# Changing a minibinder against replication factor A protein 3

A phenylalanine near the end of the target chain offers its aromatic ring at one edge of a site built from helical, strand and loop residues. The target is replication factor A protein 3 from Tubulinosematidae, possibly just one domain of it, and the binder is a 77-residue helical miniprotein. All structures and effects on binding here are computed, reflecting how a predictive model judges the interface, and none is measured.

Target sequence: MFITKKDILSNKGNKVKVIGKLVRIDDPYVVLKSFNEDEILVRYTEIHKYTDKVVVVTGIVHDDFSIFEEIVDTLDNDFCIETFGKVLKLREQCSEVFNN

Starting binder: NNKSKKVEIIKEVAAELIAILAKLVAKGAKDKKFLDILLDIVNDIMSDVKKMNISDKDRKDLLDYLEEIKSLIKEIQ

A model of the two together, with the target as the first chain:
């Protein structure tokens, strides 16, 4: 399931997907910049996969709110993460309707 | 394959949109505002798919799928 930084707290122990671009390496983590300038910590396994391109990271959310990498997919920069962000924002708005 | 991963991600996004639509219907929260936003997002995704470096077959399949989602939204309105 694709999540935003806001959703990380409610997904501890779950497998999630995040999208972003590498902004720095804070070993043993990489820091990804997602839409809305959110920064997401990923405990990497394959550092060479983190380039200047958009990445999708699949992994487990841990207690320190980092994502432990299981799969990294690199996408061409023709992939528009802004549209992806609109989907997640709509999901958040609809969650407010469902979650009293 | 980079092209295949883009297609897979778009399919997952489309599945998220269907799940949102289903929840809106189930809760009776079919506010026209949310349906209009959902339709705008589907149109944005279709525009992105038209520009992506993917195979012509995958592009057609994705656009056909997204058109089905648009039809579902319009039926609910």
């Amino acid at each position: 399931m694709f999540i935003t930084k806001k959703d990380i707290l409610s997904n501890k122990g779950n497998k999630v997907k995040v999208i972003g671009k590498l902004v720095r390496i804070d070993d043993p983590y990489v820091v990804l910049k997602s839409f809305n300038e959110d920064e997401i910590l990923v405990r990497y396994t394959e550092i060479h996969k983190y380039t200047d391109k958009v990445v999708v990271v699949t992994g487990i959310v841990h207690d320190d709110f980092s994502i432990f990498e299981e799969i990294v997919d690199t996408l061409d920069n023709d992939f528009c993460i802004e549209t992806f962000g609109k989907v997640l924002k709509l999901r958040e708005q609809c969650s407010e309707v469902f979650n009293n | 394959n980079n092209k295949s991963k883009k297609v897979e991600i778009i399919k997952e996004v489309a599945a998220e949109l269907i799940a949102i639509l289903a929840k809106l219907v189930a809760k009776g929260a079919k506010d026209k505002k949310f349906l209009d936003i959902l339709l705008d997002i589907v149109n944005d995704i279709m525009s992105d798919v038209k520009k992506m470096n993917i195979s012509d077959k995958d592009r057609k399949d994705l656009l056909d799928y997204l058109e089905e989602i648009k039809s579902l939204i319009k039926e609910i309105q």

Every change is made in the binder, and each mutant is built on and compared with the running best, initially the starting design.

1. A29→S alters a loop residue with no steady target contact. Does it reduce the binder's affinity? No, predicted affinity seems steady, and the change is set aside. The serine rests against target F98 while binder I9 loses target V56, so one small contact may offset another.

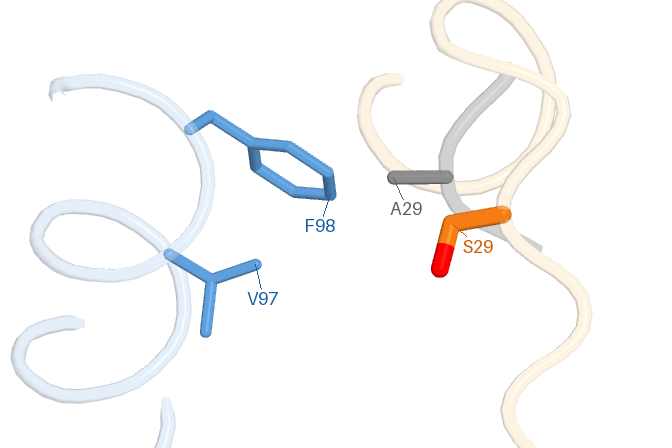
A29→S is shown near target V97 and F98, with the old side chain gray, the new one orange and target residues blue. Here and below, any dashes link polar atoms that lie close in one sampled model; a bond that most other predictions lack is treated as absent in the text.

2. D48→S replaces a helix 2 aspartate that hydrogen-bonds to target T83, and M52→F replaces a loop methionine lying against target F79. Would dropping this mutant mean missing a better binder? No, predicted binding declines sharply, so the starting design stays. The model cannot place the mutant reliably. Serine may be too short for the hydrogen bond, or the rigid ring may fit poorly.

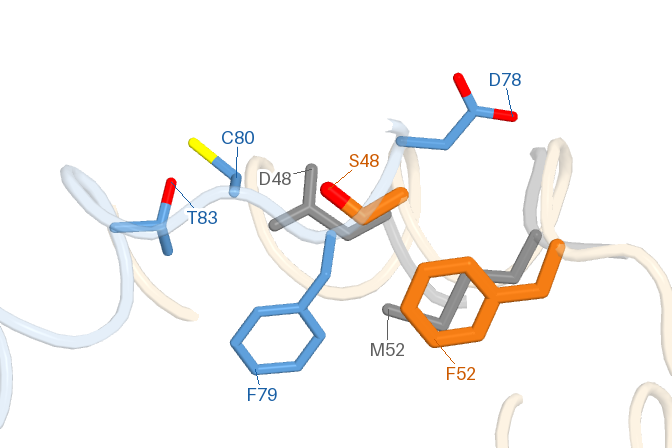
D48→S and M52→F are shown with target D78, F79, C80 and T83.

3. L24→M alters a helix 1 contact with target F98, and I41→M a helix 2 contact with target K86, V87 and L90. How does this mutant compare with the running best? Its computed affinity falls far short, and it is discarded. No dependable bound arrangement emerges. Flexible methionines may pack less snugly than the branched originals, but either change could be responsible.

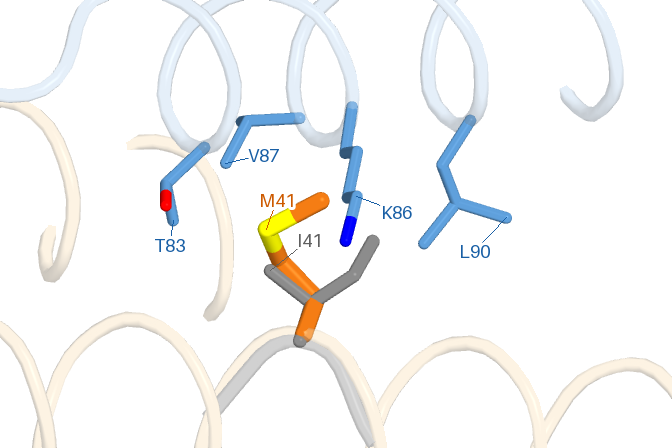
I41→M is overlaid on the earlier design's pose beside target T83, K86, V87 and L90.

4. F34→W enlarges a helix 2 ring touching target L90, C94 and V97, while D48→L replaces the hydrogen-bond partner of target T83. How does binding shift, if at all? It shifts steeply downward in the prediction, and neither change is kept. The binder's placement becomes uncertain. Tryptophan may crowd the target helix, and leucine's side chain cannot hydrogen-bond, so there are two plausible causes.

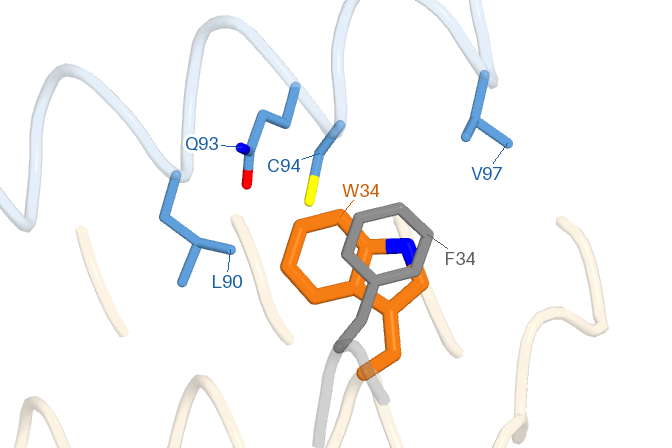
F34→W is overlaid on the earlier design's pose beside target L90, Q93, C94 and V97.

5. K23→G strips the side chain from a helix 1 residue with no lasting target contact. True or false: this favors binding. True, according to the model, and the mutant becomes the running best. The glycine only grazes target F98. That hardly explains the gain, especially as glycine usually destabilizes helices.

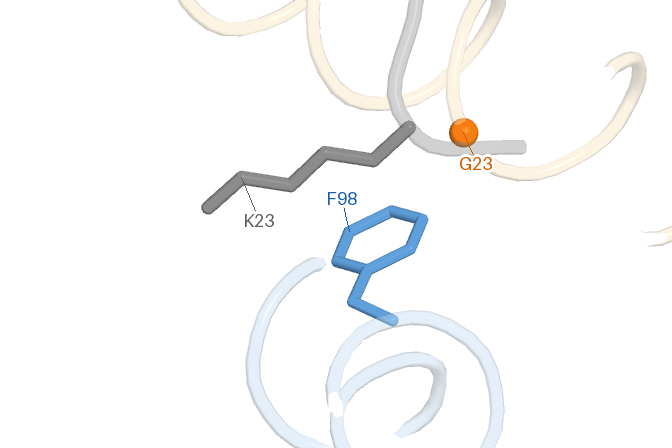
K23→G is shown with target F98.

6. F34→L replaces the helix 2 ring, which in the running best lies against target C94. Does binding get worse or better? Most likely neither, the prediction says, so F34 stays. Leucine brushes target L90 and Q93, and binder I37 loses target L90. An aromatic ring appears dispensable here.

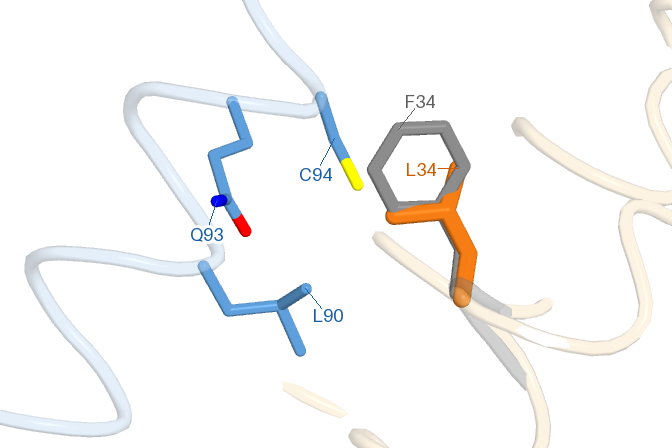
F34→L is shown with target L90, Q93 and C94.

7. I41→V removes one carbon from the helix 2 side chain that meets target K86, V87 and L90. Does it reduce affinity? Yes, predicted affinity drops greatly, and the mutant is rejected. With no trustworthy complex to inspect, the cause is unclear. This particular design may depend on isoleucine's extra reach.

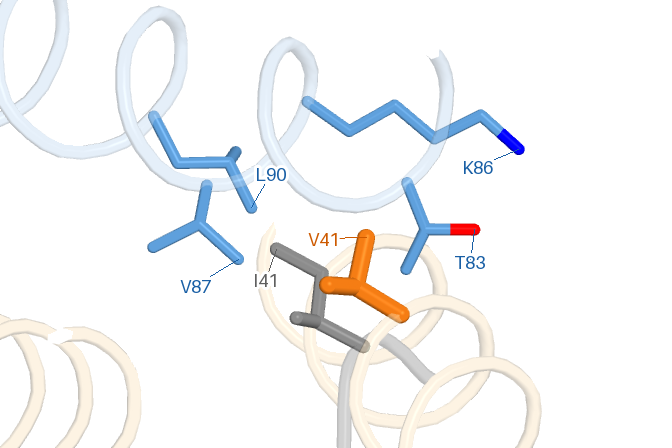
I41→V is shown with target T83, K86, V87 and L90.

8. A26→K adds a positive charge at a helix 1 position that makes no regular target contact. Would leaving it out mean missing a better binder? No, it is expected to bind about the same, and A26 remains. The lysine finds no steady partner either, which probably explains the indifference.

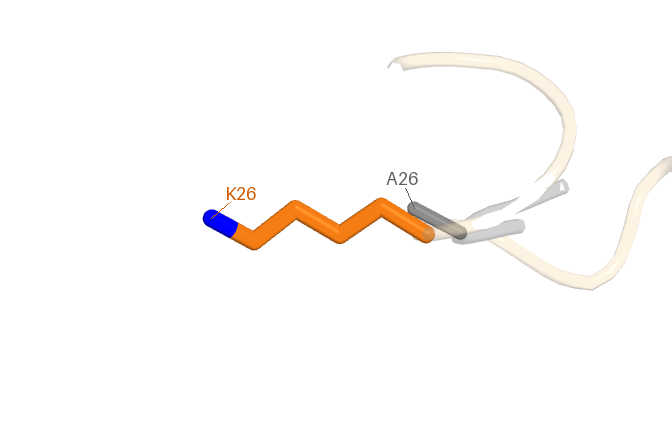
A26→K is shown, with no target residue close enough to draw.

9. K6→M and V13→M both fall in helix 1. The lysine forms salt bridges with target D76 and D78 and leans on target F79, while the valine touches target F84 and V87. How does this mutant compare with the running best? It outperforms it in predicted affinity, and both changes carry forward. M6 contacts target L75, D76 and F79, and M13 spans target T83, F84 and V87. Binder I9 gains target F84, though binder M52 loses target F79. Broader nonpolar packing may outweigh the lost salt bridges, but neither methionine can be credited alone.

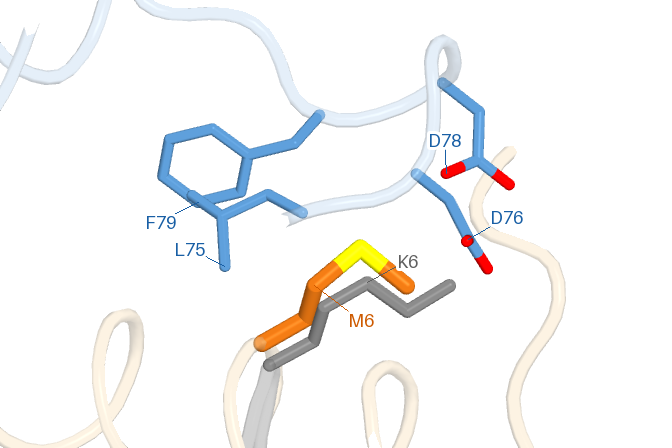
K6→M is shown with target L75, D76, D78 and F79.

10. I9→W puts the largest side chain at a helix 1 position surrounded by target F2, V56, F79 and F84. Which way does binding shift, if at all? Predicted binding shifts far downward, so I9 stays. The model no longer settles on a binding mode. Isoleucine probably fills this hydrophobic pocket already, leaving no room for a double ring.

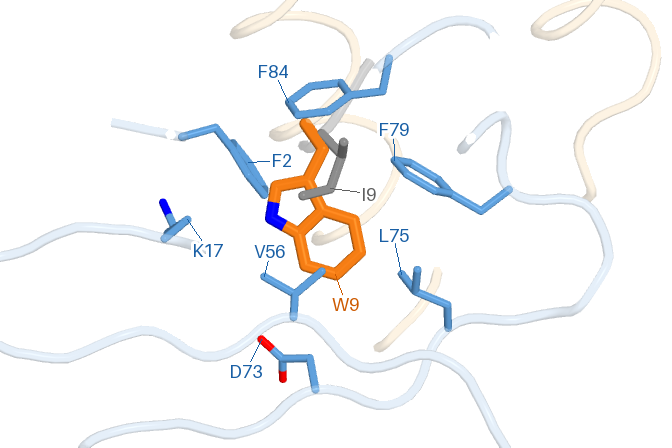
I9→W is shown among target F2, V56, L75, F79 and F84.

11. L17→Q makes a helix 1 contact with target V87 polar, and D48→W puts a bulky ring in place of the hydrogen bond to target T83. True or false: the pair favors binding. False; it is predicted to disfavor binding strongly, and is not adopted. The modelled complex is too uncertain to read. Burying a polar amide against valine could be costly, as could losing the aspartate.

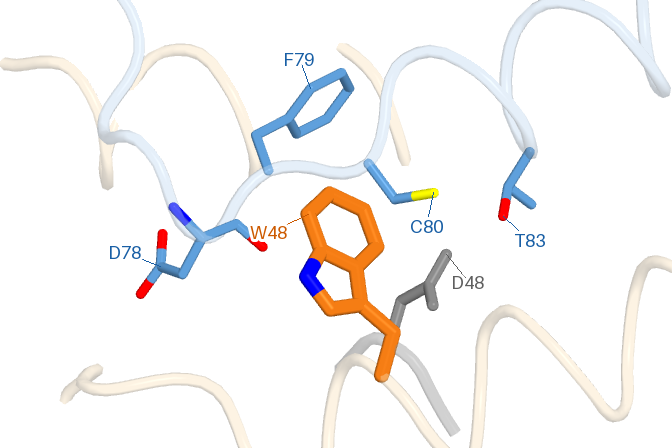
D48→W is overlaid on the earlier design's pose beside target D78, F79, C80 and T83.

12. K5→P is paired with I41→V. The lysine, early in helix 1, touches target L75 and forms a salt bridge with target D73, but sits near the like charge of target K17. The isoleucine meets target K86, V87 and L90. Does binding get worse or better? Better, by the model's estimate, and this becomes the running best. P5 rests on target D73, and V41 keeps target K86 and L90. Binder M6 gains target D78, binder F34 trades target V97 for L90, and binder N2 and I37 lose target D76 and L90, respectively. Proline suits the start of a helix and may relieve the repulsion. Since I41→V fared badly in mutant 7, its effect seems to depend on context, perhaps the proline or the two added methionines.

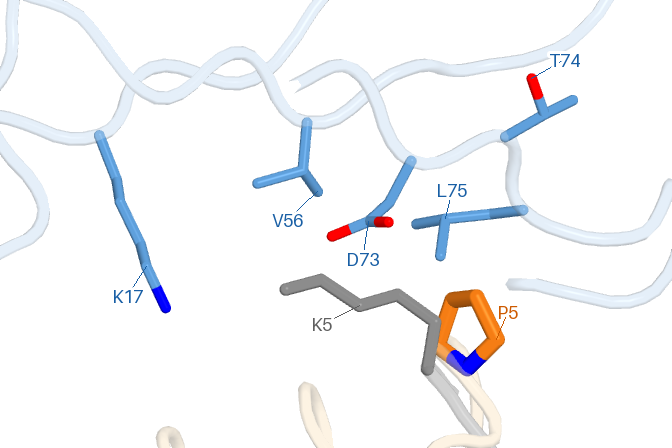
K5→P is shown with target K17, V56, D73, T74 and L75.

13. L17→A and D48→A cut back the side chains touching target V87 and T83, respectively. Do they reduce affinity? Yes, computed affinity plunges, and the running best stands. No convincing placement is found. A gap beside the target valine, the missing hydrogen bond or both could be to blame.

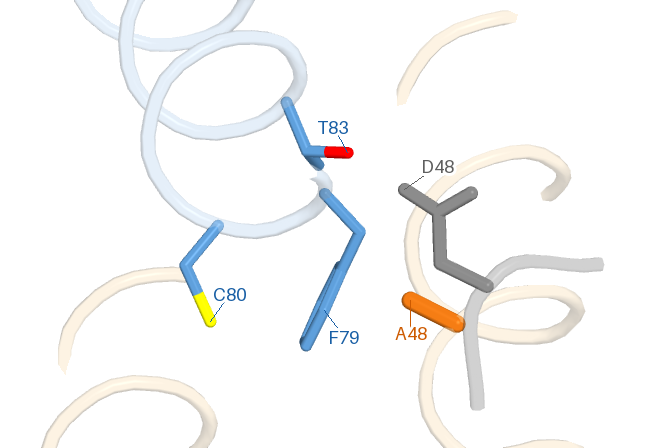
D48→A is shown with target F79, C80 and T83.

14. I45→V shortens a helix 2 residue in only faint contact with target T83 and V87. Would dropping it mean missing a better binder? Yes, it is predicted to bind better and becomes the running best. Valine makes the same faint contacts, but its neighbors adjust. Binder I37 and L38 now meet target L90, binder F34 and V41 release it, and F34 regains target V97. The smaller side chain may let helix 2 settle more comfortably.

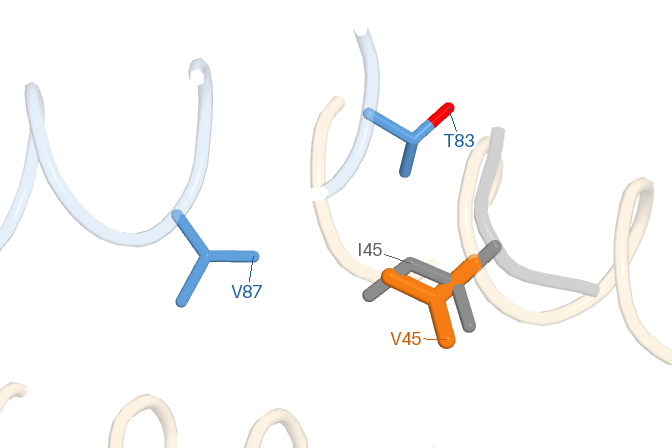
I45→V is shown with target T83 and V87.

15. E12→D shortens a helix 1 residue that touches target F2 and forms a salt bridge with target K17. In the same helix, I20→E charges a residue nestled against target L90, R91 and C94. How does this mutant compare with the running best? It falls well short, with a large predicted loss, and is discarded. Its position on the target is unresolved. Glutamate may be costly to bury despite the nearby arginine, and aspartate may not reach the lysine.

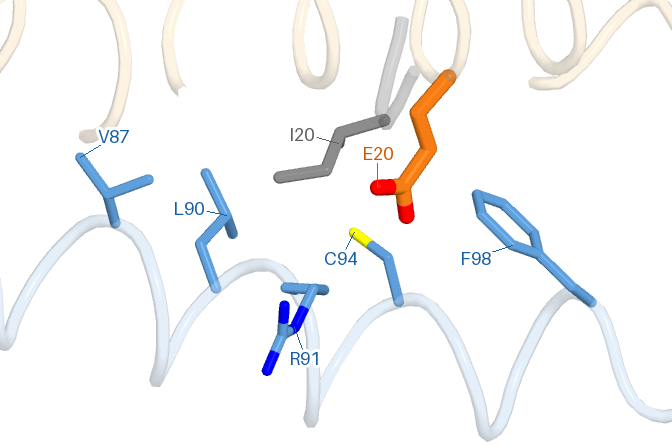
I20→E is overlaid on the earlier design's pose beside target V87, L90, R91, C94 and F98.

16. F34→L is tested where the ring now touches target C94 and V97. How does binding shift, if at all? It hardly shifts in the prediction, so F34 is retained. Leucine contacts target Q93 and C94, again suggesting that a smaller hydrophobic side chain suffices.

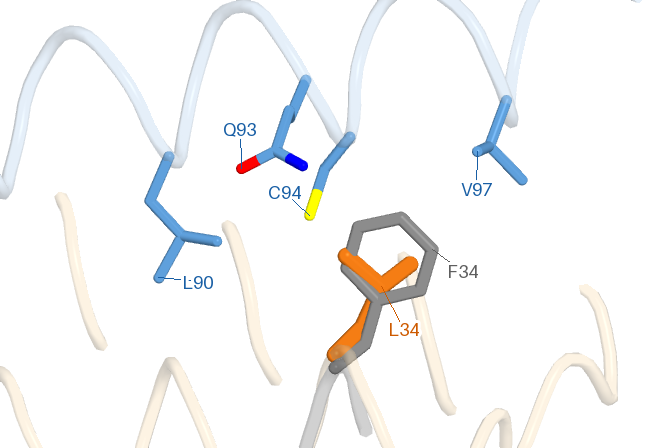
F34→L is shown with target L90, Q93, C94 and V97.

The best design overall is mutant 14, carrying K5→P, K6→M, V13→M, K23→G, I41→V and I45→V. Its interface is modelled with confidence, and its predicted binding is far better than the starting design's.

Final binder: NNKSPMVEIIKEMAAELIAILAGLVAKGAKDKKFLDILLDVVNDVMSDVKKMNISDKDRKDLLDYLEEIKSLIKEIQ

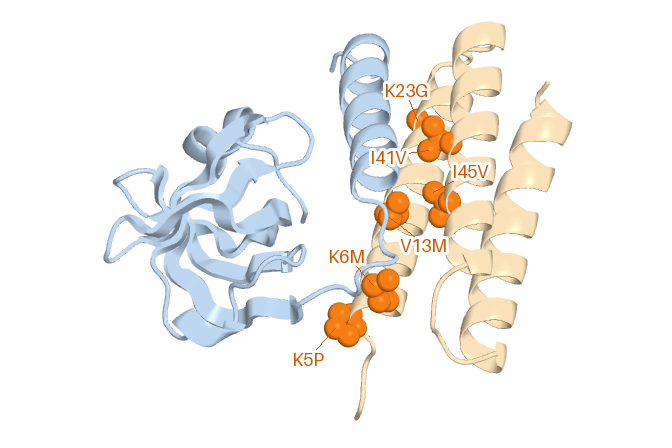
The final complex shows the target in pale blue, the binder in pale orange and side chains that differ from the start as orange spheres.

The predictions favor a closely fitted hydrophobic strip on the binder. Isoleucine at 9 suits the pocket of target F2, L75, F79 and F84, flanked by methionines at 6 and 13. Binder L17, I20 and L24 continue along target V87, L90, C94 and F98. In helix 2, I37 and L38 cover target L90, position 34 accepts phenylalanine or leucine, and valine suits 45. Valine at 41 is favored only in the later design, alongside proline at 5. Glycine is preferred to lysine at 23, while the changes tried at 26 and 29 matter little.

Polar contacts border the strip: binder E12, E16, D44 and D48 pair with target K17, R91, K86 and T83, respectively. Every mutant replacing D48 suffers a large predicted loss, though always with a second change, so keeping it is prudent rather than proven. The predictions argue directly against tryptophan at 9 and, on the weaker evidence of paired changes, against a small or polar residue at 17 or an acidic one at 20.